# Tuning a minibinder against a DUF306 domain-containing protein

The starting design is a helical, 91-residue minibinder that sits against strands and a loop of a DUF306 domain-containing protein from Thiopseudomonas alkaliphila.

Target: MFKKIMIIAGIGLIAGCASNTKDQQPLSLEQTYQVEWIGEQPLIDRSMLTIHFGNDQRANGLAGCNNWSSNFEVDGDKIRFNAPLTTRKMCAPALMEQEQKFLKALEDVRTWRFNQQQQLELWPSSGQPIKLWLQN

Starting design: SEARRRLLKVYLAFAKEVEEEDLGEELKKELYSAAKGYGFIYLNLLEDVDEENEEEEIKEIEKDFKEDMRAYKEEEKEKYKKRKEKEKENQ

Modelled complex:
Amino acid sequence: MFKKIMIIAGIGLIAGCASNTKDQQPLSLEQTYQVEWIGEQPLIDRSMLTIHFGNDQRANGLAGCNNWSSNFEVDGDKIRFNAPLTTRKMCAPALMEQEQKFLKALEDVRTWRFNQQQQLELWPSSGQPIKLWLQN
Amino acid sequence: SEARRRLLKVYLAFAKEVEEEDLGEELKKELYSAAKGYGFIYLNLLEDVDEENEEEEIKEIEKDFKEDMRAYKEEEKEKYKKRKEKEKENQ
């Protein structure tokens, strides 16, 4: 009795209808982005808010007053920031308010995309995105 | 480096406190994850330490690292306690 040798040749049937989403560049890791907008709110003058996407699923940056860190998960166009942490310095009330709005907005982020200007947008389920520029 | 080893010791002491405390496994996992997050922040800050005031700045970094982790732990313990109380009220 011969053992049936199964050479499975069902490979070439991958339908050519797969992903036509070639307009979206991948989210680059080990890159830092500078926040321009938190939804409809521009940043306070001279404040610096940043997001660095590490290759270890950890994001970090400046939140104006404090340093922040979070785990993040990316799956296709989906992204999630889990429980951002901050240092606990006290600054002017306006900076503290902006910092709180930024961290809340991070927790609400669900998807990411690049717009036509190559600006990174981090979108909540509803409302306006965080808009960022690559920091070179 | 000696400064990096000092921060590692701070982290390990905190992790030992968490392991030995009578906490639920879910809360322990959350606290370990947060401790690593704070460790990442303070290691990055350590790289900016001014050589002229190195020891004073390192001591401040160690103090802030300890204080932030302990404050986070107490906040999460309180949130966990409130969740359990609400669960009992809804039974």

From the binder's second helix, Phe40 lies against the target's Arg58 and Asn60, Ile41 covers its Asn67, Trp68 and Ser69, and Ser33 hydrogen-bonds to its Asn71. The binder's Ala34, Tyr38 and Tyr42 meet the target loop at Leu85, Thr86 and Thr87. From the third helix, Tyr72 rests on Leu85, while Asp68, Ala71 and Glu75 surround the target's Arg88.

All structures and outcomes here are computed from models of the interface, not measured. Each mutant is built on and compared with the working design, the best one so far.

## Y38E+E75S

Y38E+E75S is a far poorer predicted binder than the start, with no reliable placement on the target. Originally, Tyr38 lies against the target's Leu85 and Thr86 and hydrogen-bonds to the Thr86 backbone, while Glu75 pairs with Arg88. Losing either the ring or that salt bridge could be responsible.

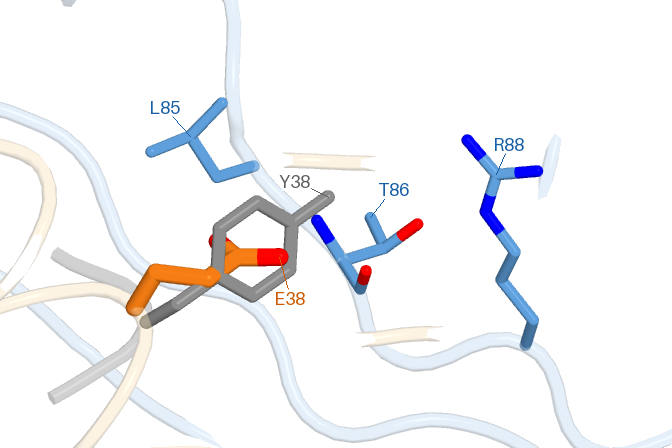
Y38E is shown near Leu85, Thr86 and Arg88, with the old side chain gray, the new one orange and target residues blue. Dashes in these pictures mark polar contacts in a single prediction; a bond that most other predictions lack is treated as absent in the text.

## I41T+D68Y

Combining I41T with D68Y gives a much poorer predicted binder whose position is uncertain. Threonine offers less nonpolar surface to the target's Asn67, Trp68 and Ser69, and tyrosine swaps a negative charge for bulk beside its Arg88.

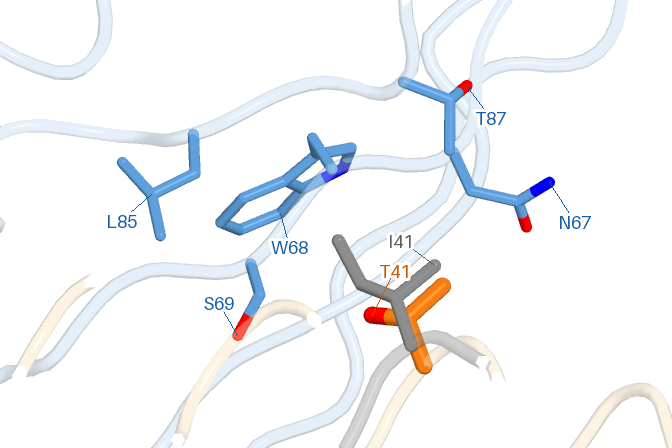
I41T is overlaid on the earlier pose, near target Asn67, Trp68 and Ser69.

## Y72H

With Y72H, the mutant is a better predicted binder and becomes the working design. Tyr72 rests on the target's Leu85, whereas histidine only grazes Leu85 and Arg88. The smaller ring may fit more easily, though the contacts alone do not explain the gain.

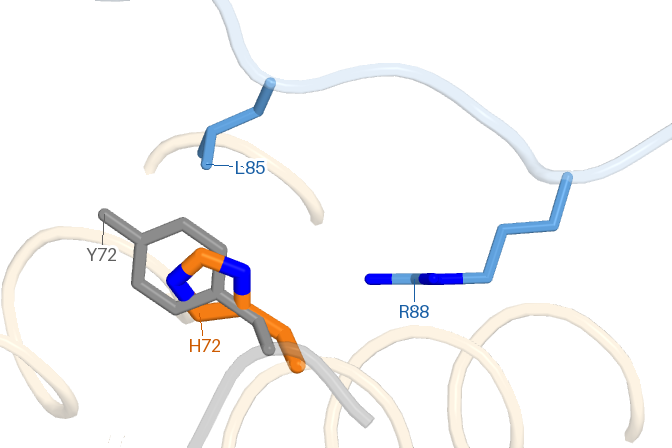
Y72H is shown beside target Leu85 and Arg88.

## A34M+H72D

A34M+H72D makes a poorer predicted binder. Methionine keeps alanine's contact with the target's Leu85, and both Asp72 and the binder's Asp68 gain salt bridges to Arg88. Extra charge pairs do not guarantee improvement, perhaps because burying charges costs them their surrounding water.

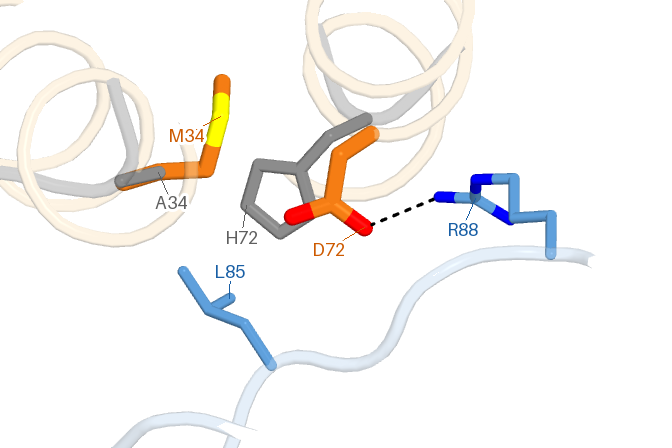
H72D and A34M are shown with target Leu85 and Arg88.

## F40P

F40P alone yields a far poorer predicted binder. Phenylalanine leans on the target's Arg58, but proline hardly reaches Arg58 or Ser69. The binder's Gly37 gains a backbone hydrogen bond to Ser69, while Ala34 loses its packing on Leu85. Proline lacks a backbone NH and probably disturbs the helix too.

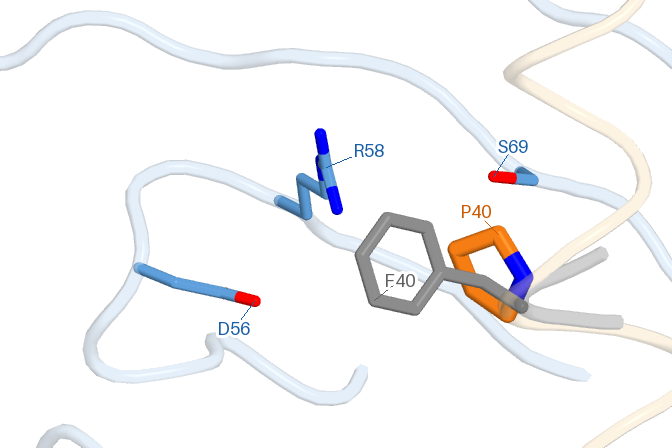
F40P is shown near target Asp56, Arg58 and Ser69.

## A34L+Y42N

The A34L+Y42N mutant is a much poorer predicted binder and has no dependable pose. Leucine adds bulk where alanine meets the target's Leu85, and asparagine removes the ring lying on Thr87. Either replacement might spoil the fit against this loop.

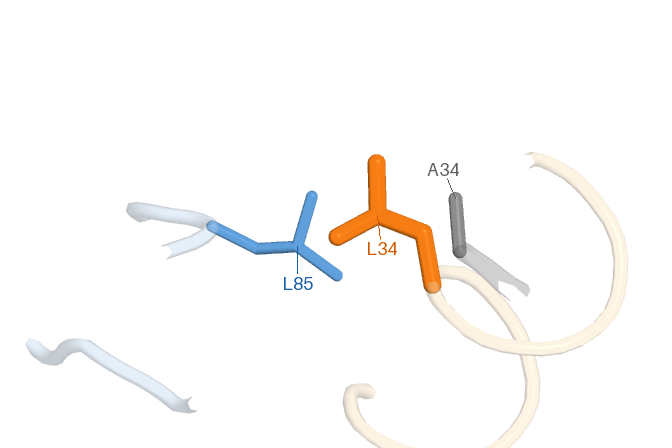
A34L is overlaid on the earlier pose, beside target Leu85.

## I41M+D50F

A far poorer predicted binder results from I41M+D50F. Methionine keeps isoleucine's target contacts and extends to Leu85, Thr86 and Thr87, while binder loop position 50 has no lasting contact either way. The wider reach does not explain the loss, though methionine's flexibility may carry a cost.

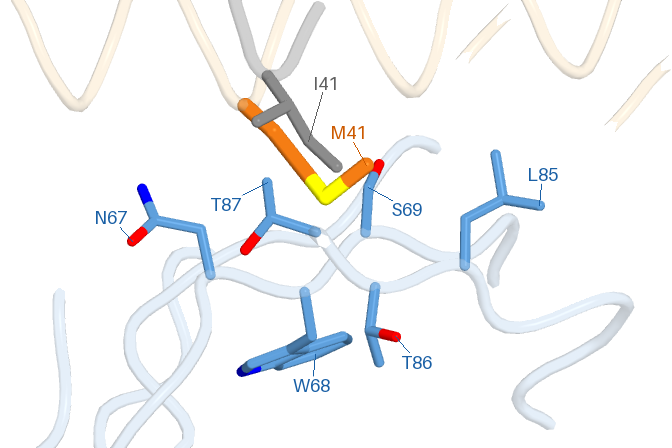
I41M is shown among target Asn67, Trp68, Ser69 and Leu85 to Thr87.

## L45M+E75R

L45M+E75R produces a much poorer predicted binder. Methionine settles against the target's Asn67, which leucine only brushes, but Arg75 loses the glutamate's salt bridge to Arg88. Although the binder's Asp68 picks one up, a positive charge near the target arginine is plausibly unfavorable.

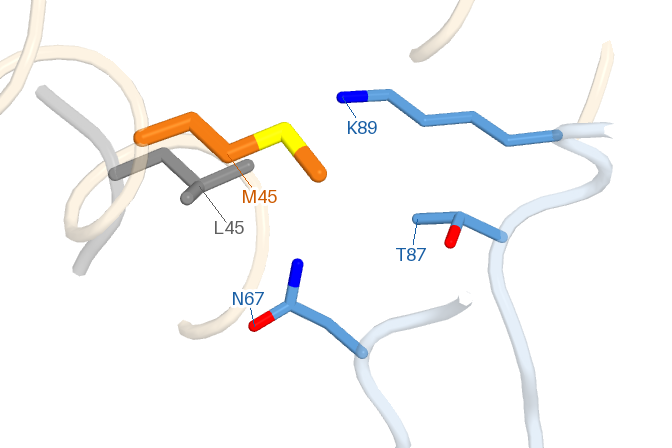
L45M is shown near target Asn67, Thr87 and Lys89.

## G37W+V49Y

With G37W+V49Y, the design is a far poorer predicted binder and cannot be placed with confidence. Gly37 lightly touches the target's Arg58, Ser69 and Leu85, so tryptophan probably lacks room. Val49, in a binder loop, has no consistent target contact, making its replacement the less likely cause.

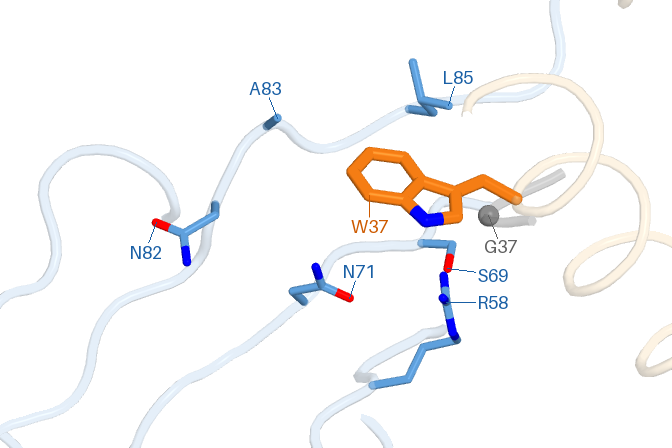
G37W is shown near target Arg58, Ser69 and Leu85.

## Y42M+A71G

Y42M+A71G leaves a much poorer predicted binder. Methionine fails to keep tyrosine's contact with the target's Thr87, and glycine retains little of alanine's contact with Arg88. Both thin the packing on the loop, and glycine may also loosen its helix.

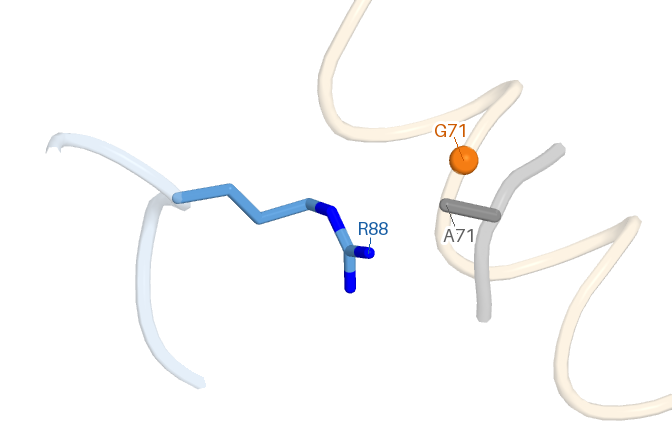
A71G is shown beside target Arg88.

## D68Q+A71F

The D68Q+A71F mutant is a poorer predicted binder. Glutamine keeps aspartate's packing on the target's Arg88, adds hydrogen bonds to it and reaches Thr87. Phenylalanine, like alanine, contacts Arg88. The lost charge or the ring's bulk may outweigh the new bonds.

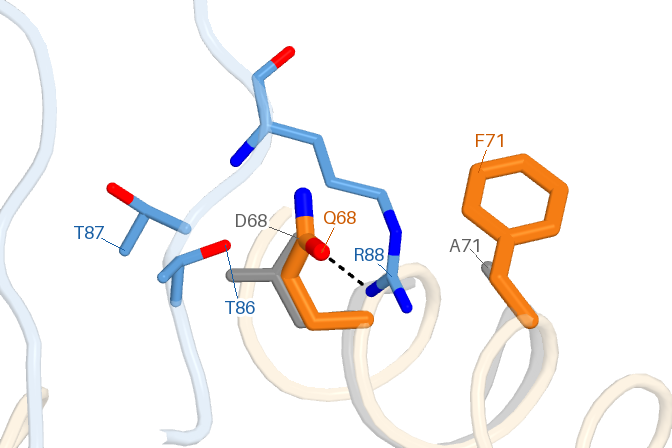
D68Q and A71F are shown with target Thr86, Thr87 and Arg88.

## S33H+D68L

Pairing S33H with D68L makes a far poorer predicted binder. Histidine hydrogen-bonds to the target's Asn71, which serine now only skims. Leucine lies against Thr87 as well as Arg88, but the binder's Ala71 loses its packing on Arg88. Removing a negative charge here may again be costly.

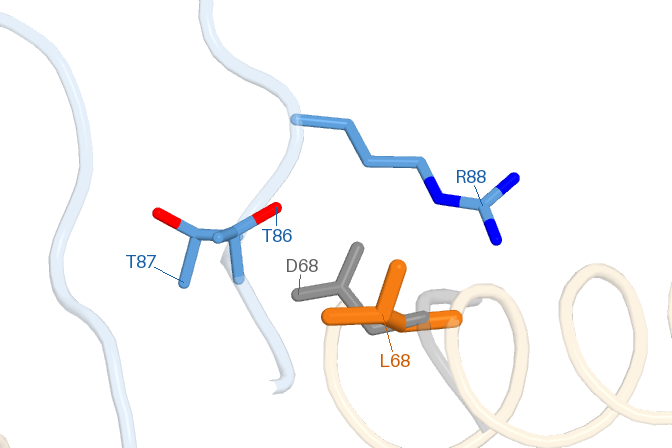
D68L is shown with target Thr86, Thr87 and Arg88.

## Y38L

Y38L by itself is a much poorer predicted binder, with no trustworthy pose. Tyrosine both covers the target's Leu85 and hydrogen-bonds to the Thr86 backbone. Leucine remains hydrophobic but is shorter and has no hydroxyl, suggesting that nonpolar character alone is insufficient.

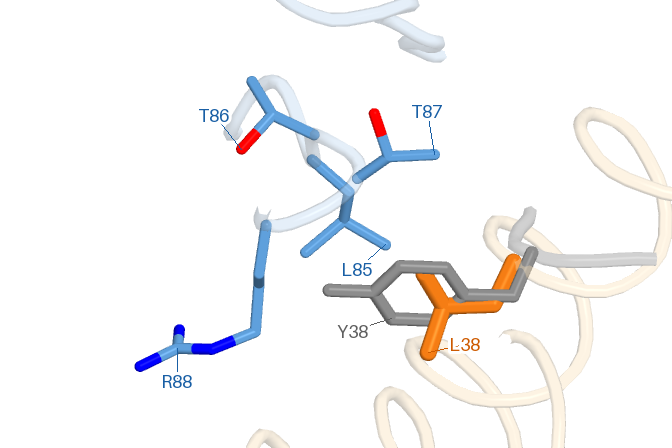
Y38L is shown beside the target loop from Leu85 to Arg88.

## K36R+I41L

K36R+I41L gives a poorer predicted binder. Arginine, like lysine, scarcely meets the target's Arg58. Leucine keeps isoleucine's contacts and adds Thr86. The binder's Leu45 closes on Asn67, but Ala34 comes off Leu85, hinting that the helix seats differently.

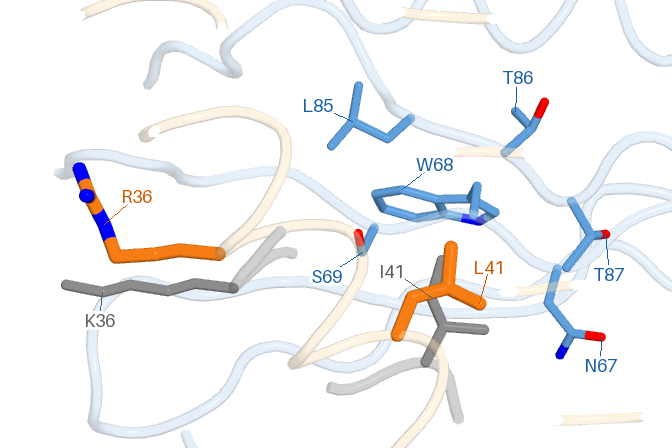
I41L and K36R are shown with target Asn67 to Ser69 and Leu85 to Thr87.

## F40I+L45I

The F40I+L45I mutant is a better predicted binder and takes over as the working design. Ile40 contacts the target's Arg58 and Asn60, where phenylalanine had come to engage only Arg58. Ile45 firms up leucine's faint contact with Asn67. The binder's Ser33 also gains a backbone hydrogen bond to Arg58, and Asp68 a salt bridge to Arg88. Compact, branched side chains may suit these strands, though neither replacement is tested alone.

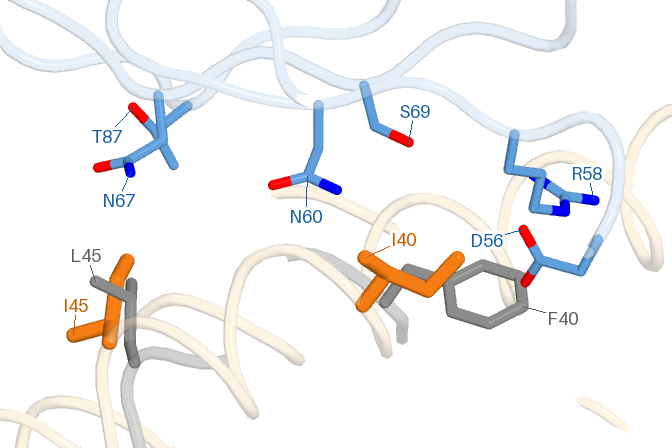
F40I and L45I are shown near target Arg58, Asn60 and Asn67.

## K36E+I41L

A poorer predicted binder comes from K36E+I41L. Lys36 now rests on the target's Arg58, and glutamate loses that contact despite its complementary charge. Leucine spreads beyond isoleucine's footprint to Leu85 and Thr86, while the binder's Asp68 loses its salt bridge to Arg88. Both I41L mutants fall short, suggesting that isoleucine's shape matters.

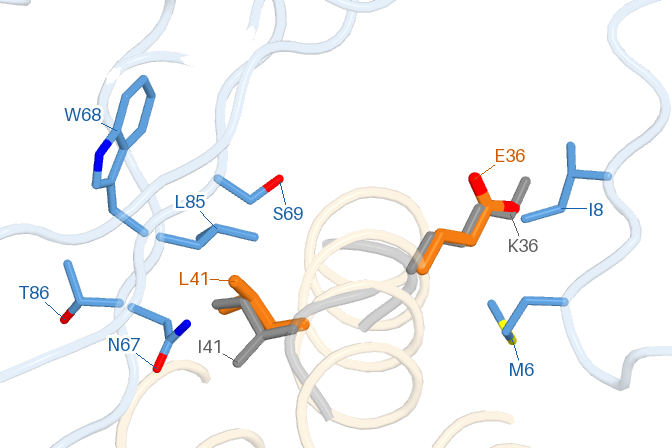
I41L and K36E are shown near target Asn67, Trp68 and Ser69, with the earlier binder overlaid on the new pose.

## Y11E+A71V

Y11E+A71V is a better predicted binder and is carried forward. Position 11, on the binder's first helix, has no lasting target contact as either residue. Valine keeps alanine's contact with the target's Arg88, and the binder's Tyr38 gains a hydrogen bond to that arginine. Slightly more bulk may help seat Arg88, but an indirect contribution from Y11E remains possible.

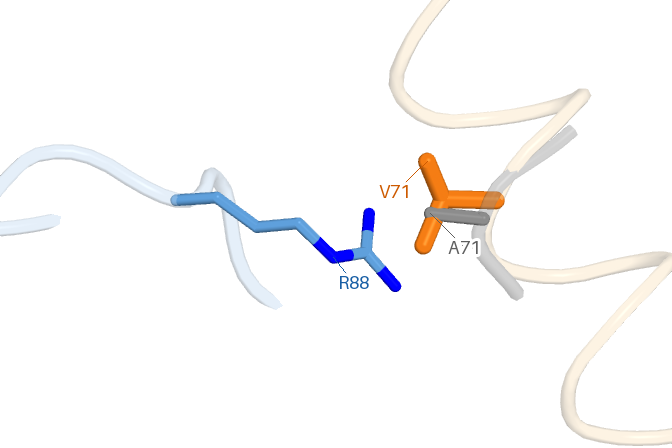
A71V is shown beside target Arg88.

## What this target wants from a binder

The best design carries Y11E+F40I+L45I+A71V+Y72H. It is a far better predicted binder than the start, with a confidently modelled interface.

Final design: SEARRRLLKVELAFAKEVEEEDLGEELKKELYSAAKGYGIIYLNILEDVDEENEEEEIKEIEKDFKEDMRVHKEEEKEKYKKRKEKEKENQ

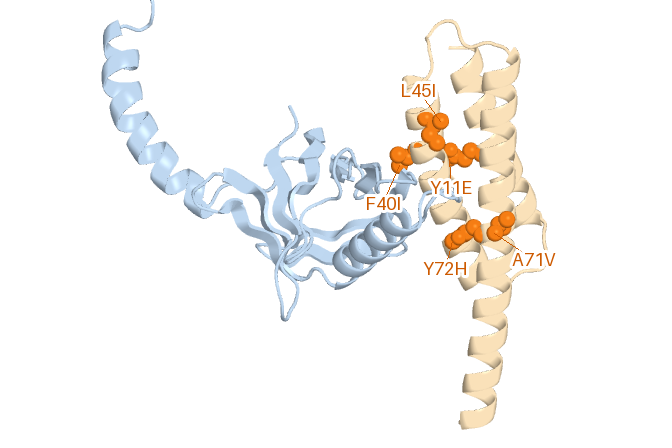
The final complex has the target pale blue, the binder pale orange and the side chains that differ from the start as orange spheres.

Against the target's strands, the predictions favor isoleucines at binder positions 40, 41 and 45, covering Arg58, Asn60 and Asn67 to Ser69. Tiny Gly37 allows a backbone hydrogen bond to Ser69. The binder's Ser33 and Lys36 engage Arg58, and its Asn44 hydrogen-bonds to Asn60.

Against the target's loop, they favor Tyr38 for its ring and hydrogen bonds, Tyr42 over Thr87, and Ala34 and His72 beside Leu85. The target's Arg88 appears best served by two acidic side chains, Asp68 and Glu75, with the modest bulk of Val71 alongside.

The predictions argue most directly against proline at binder position 40 and leucine at 38. From paired replacements, they also caution against bulk at 34 or 37, replacing Ile41 or Tyr42, and removing the negative charges near Arg88. Several poorer predicted binders gain contacts, so fit appears to matter more than reach.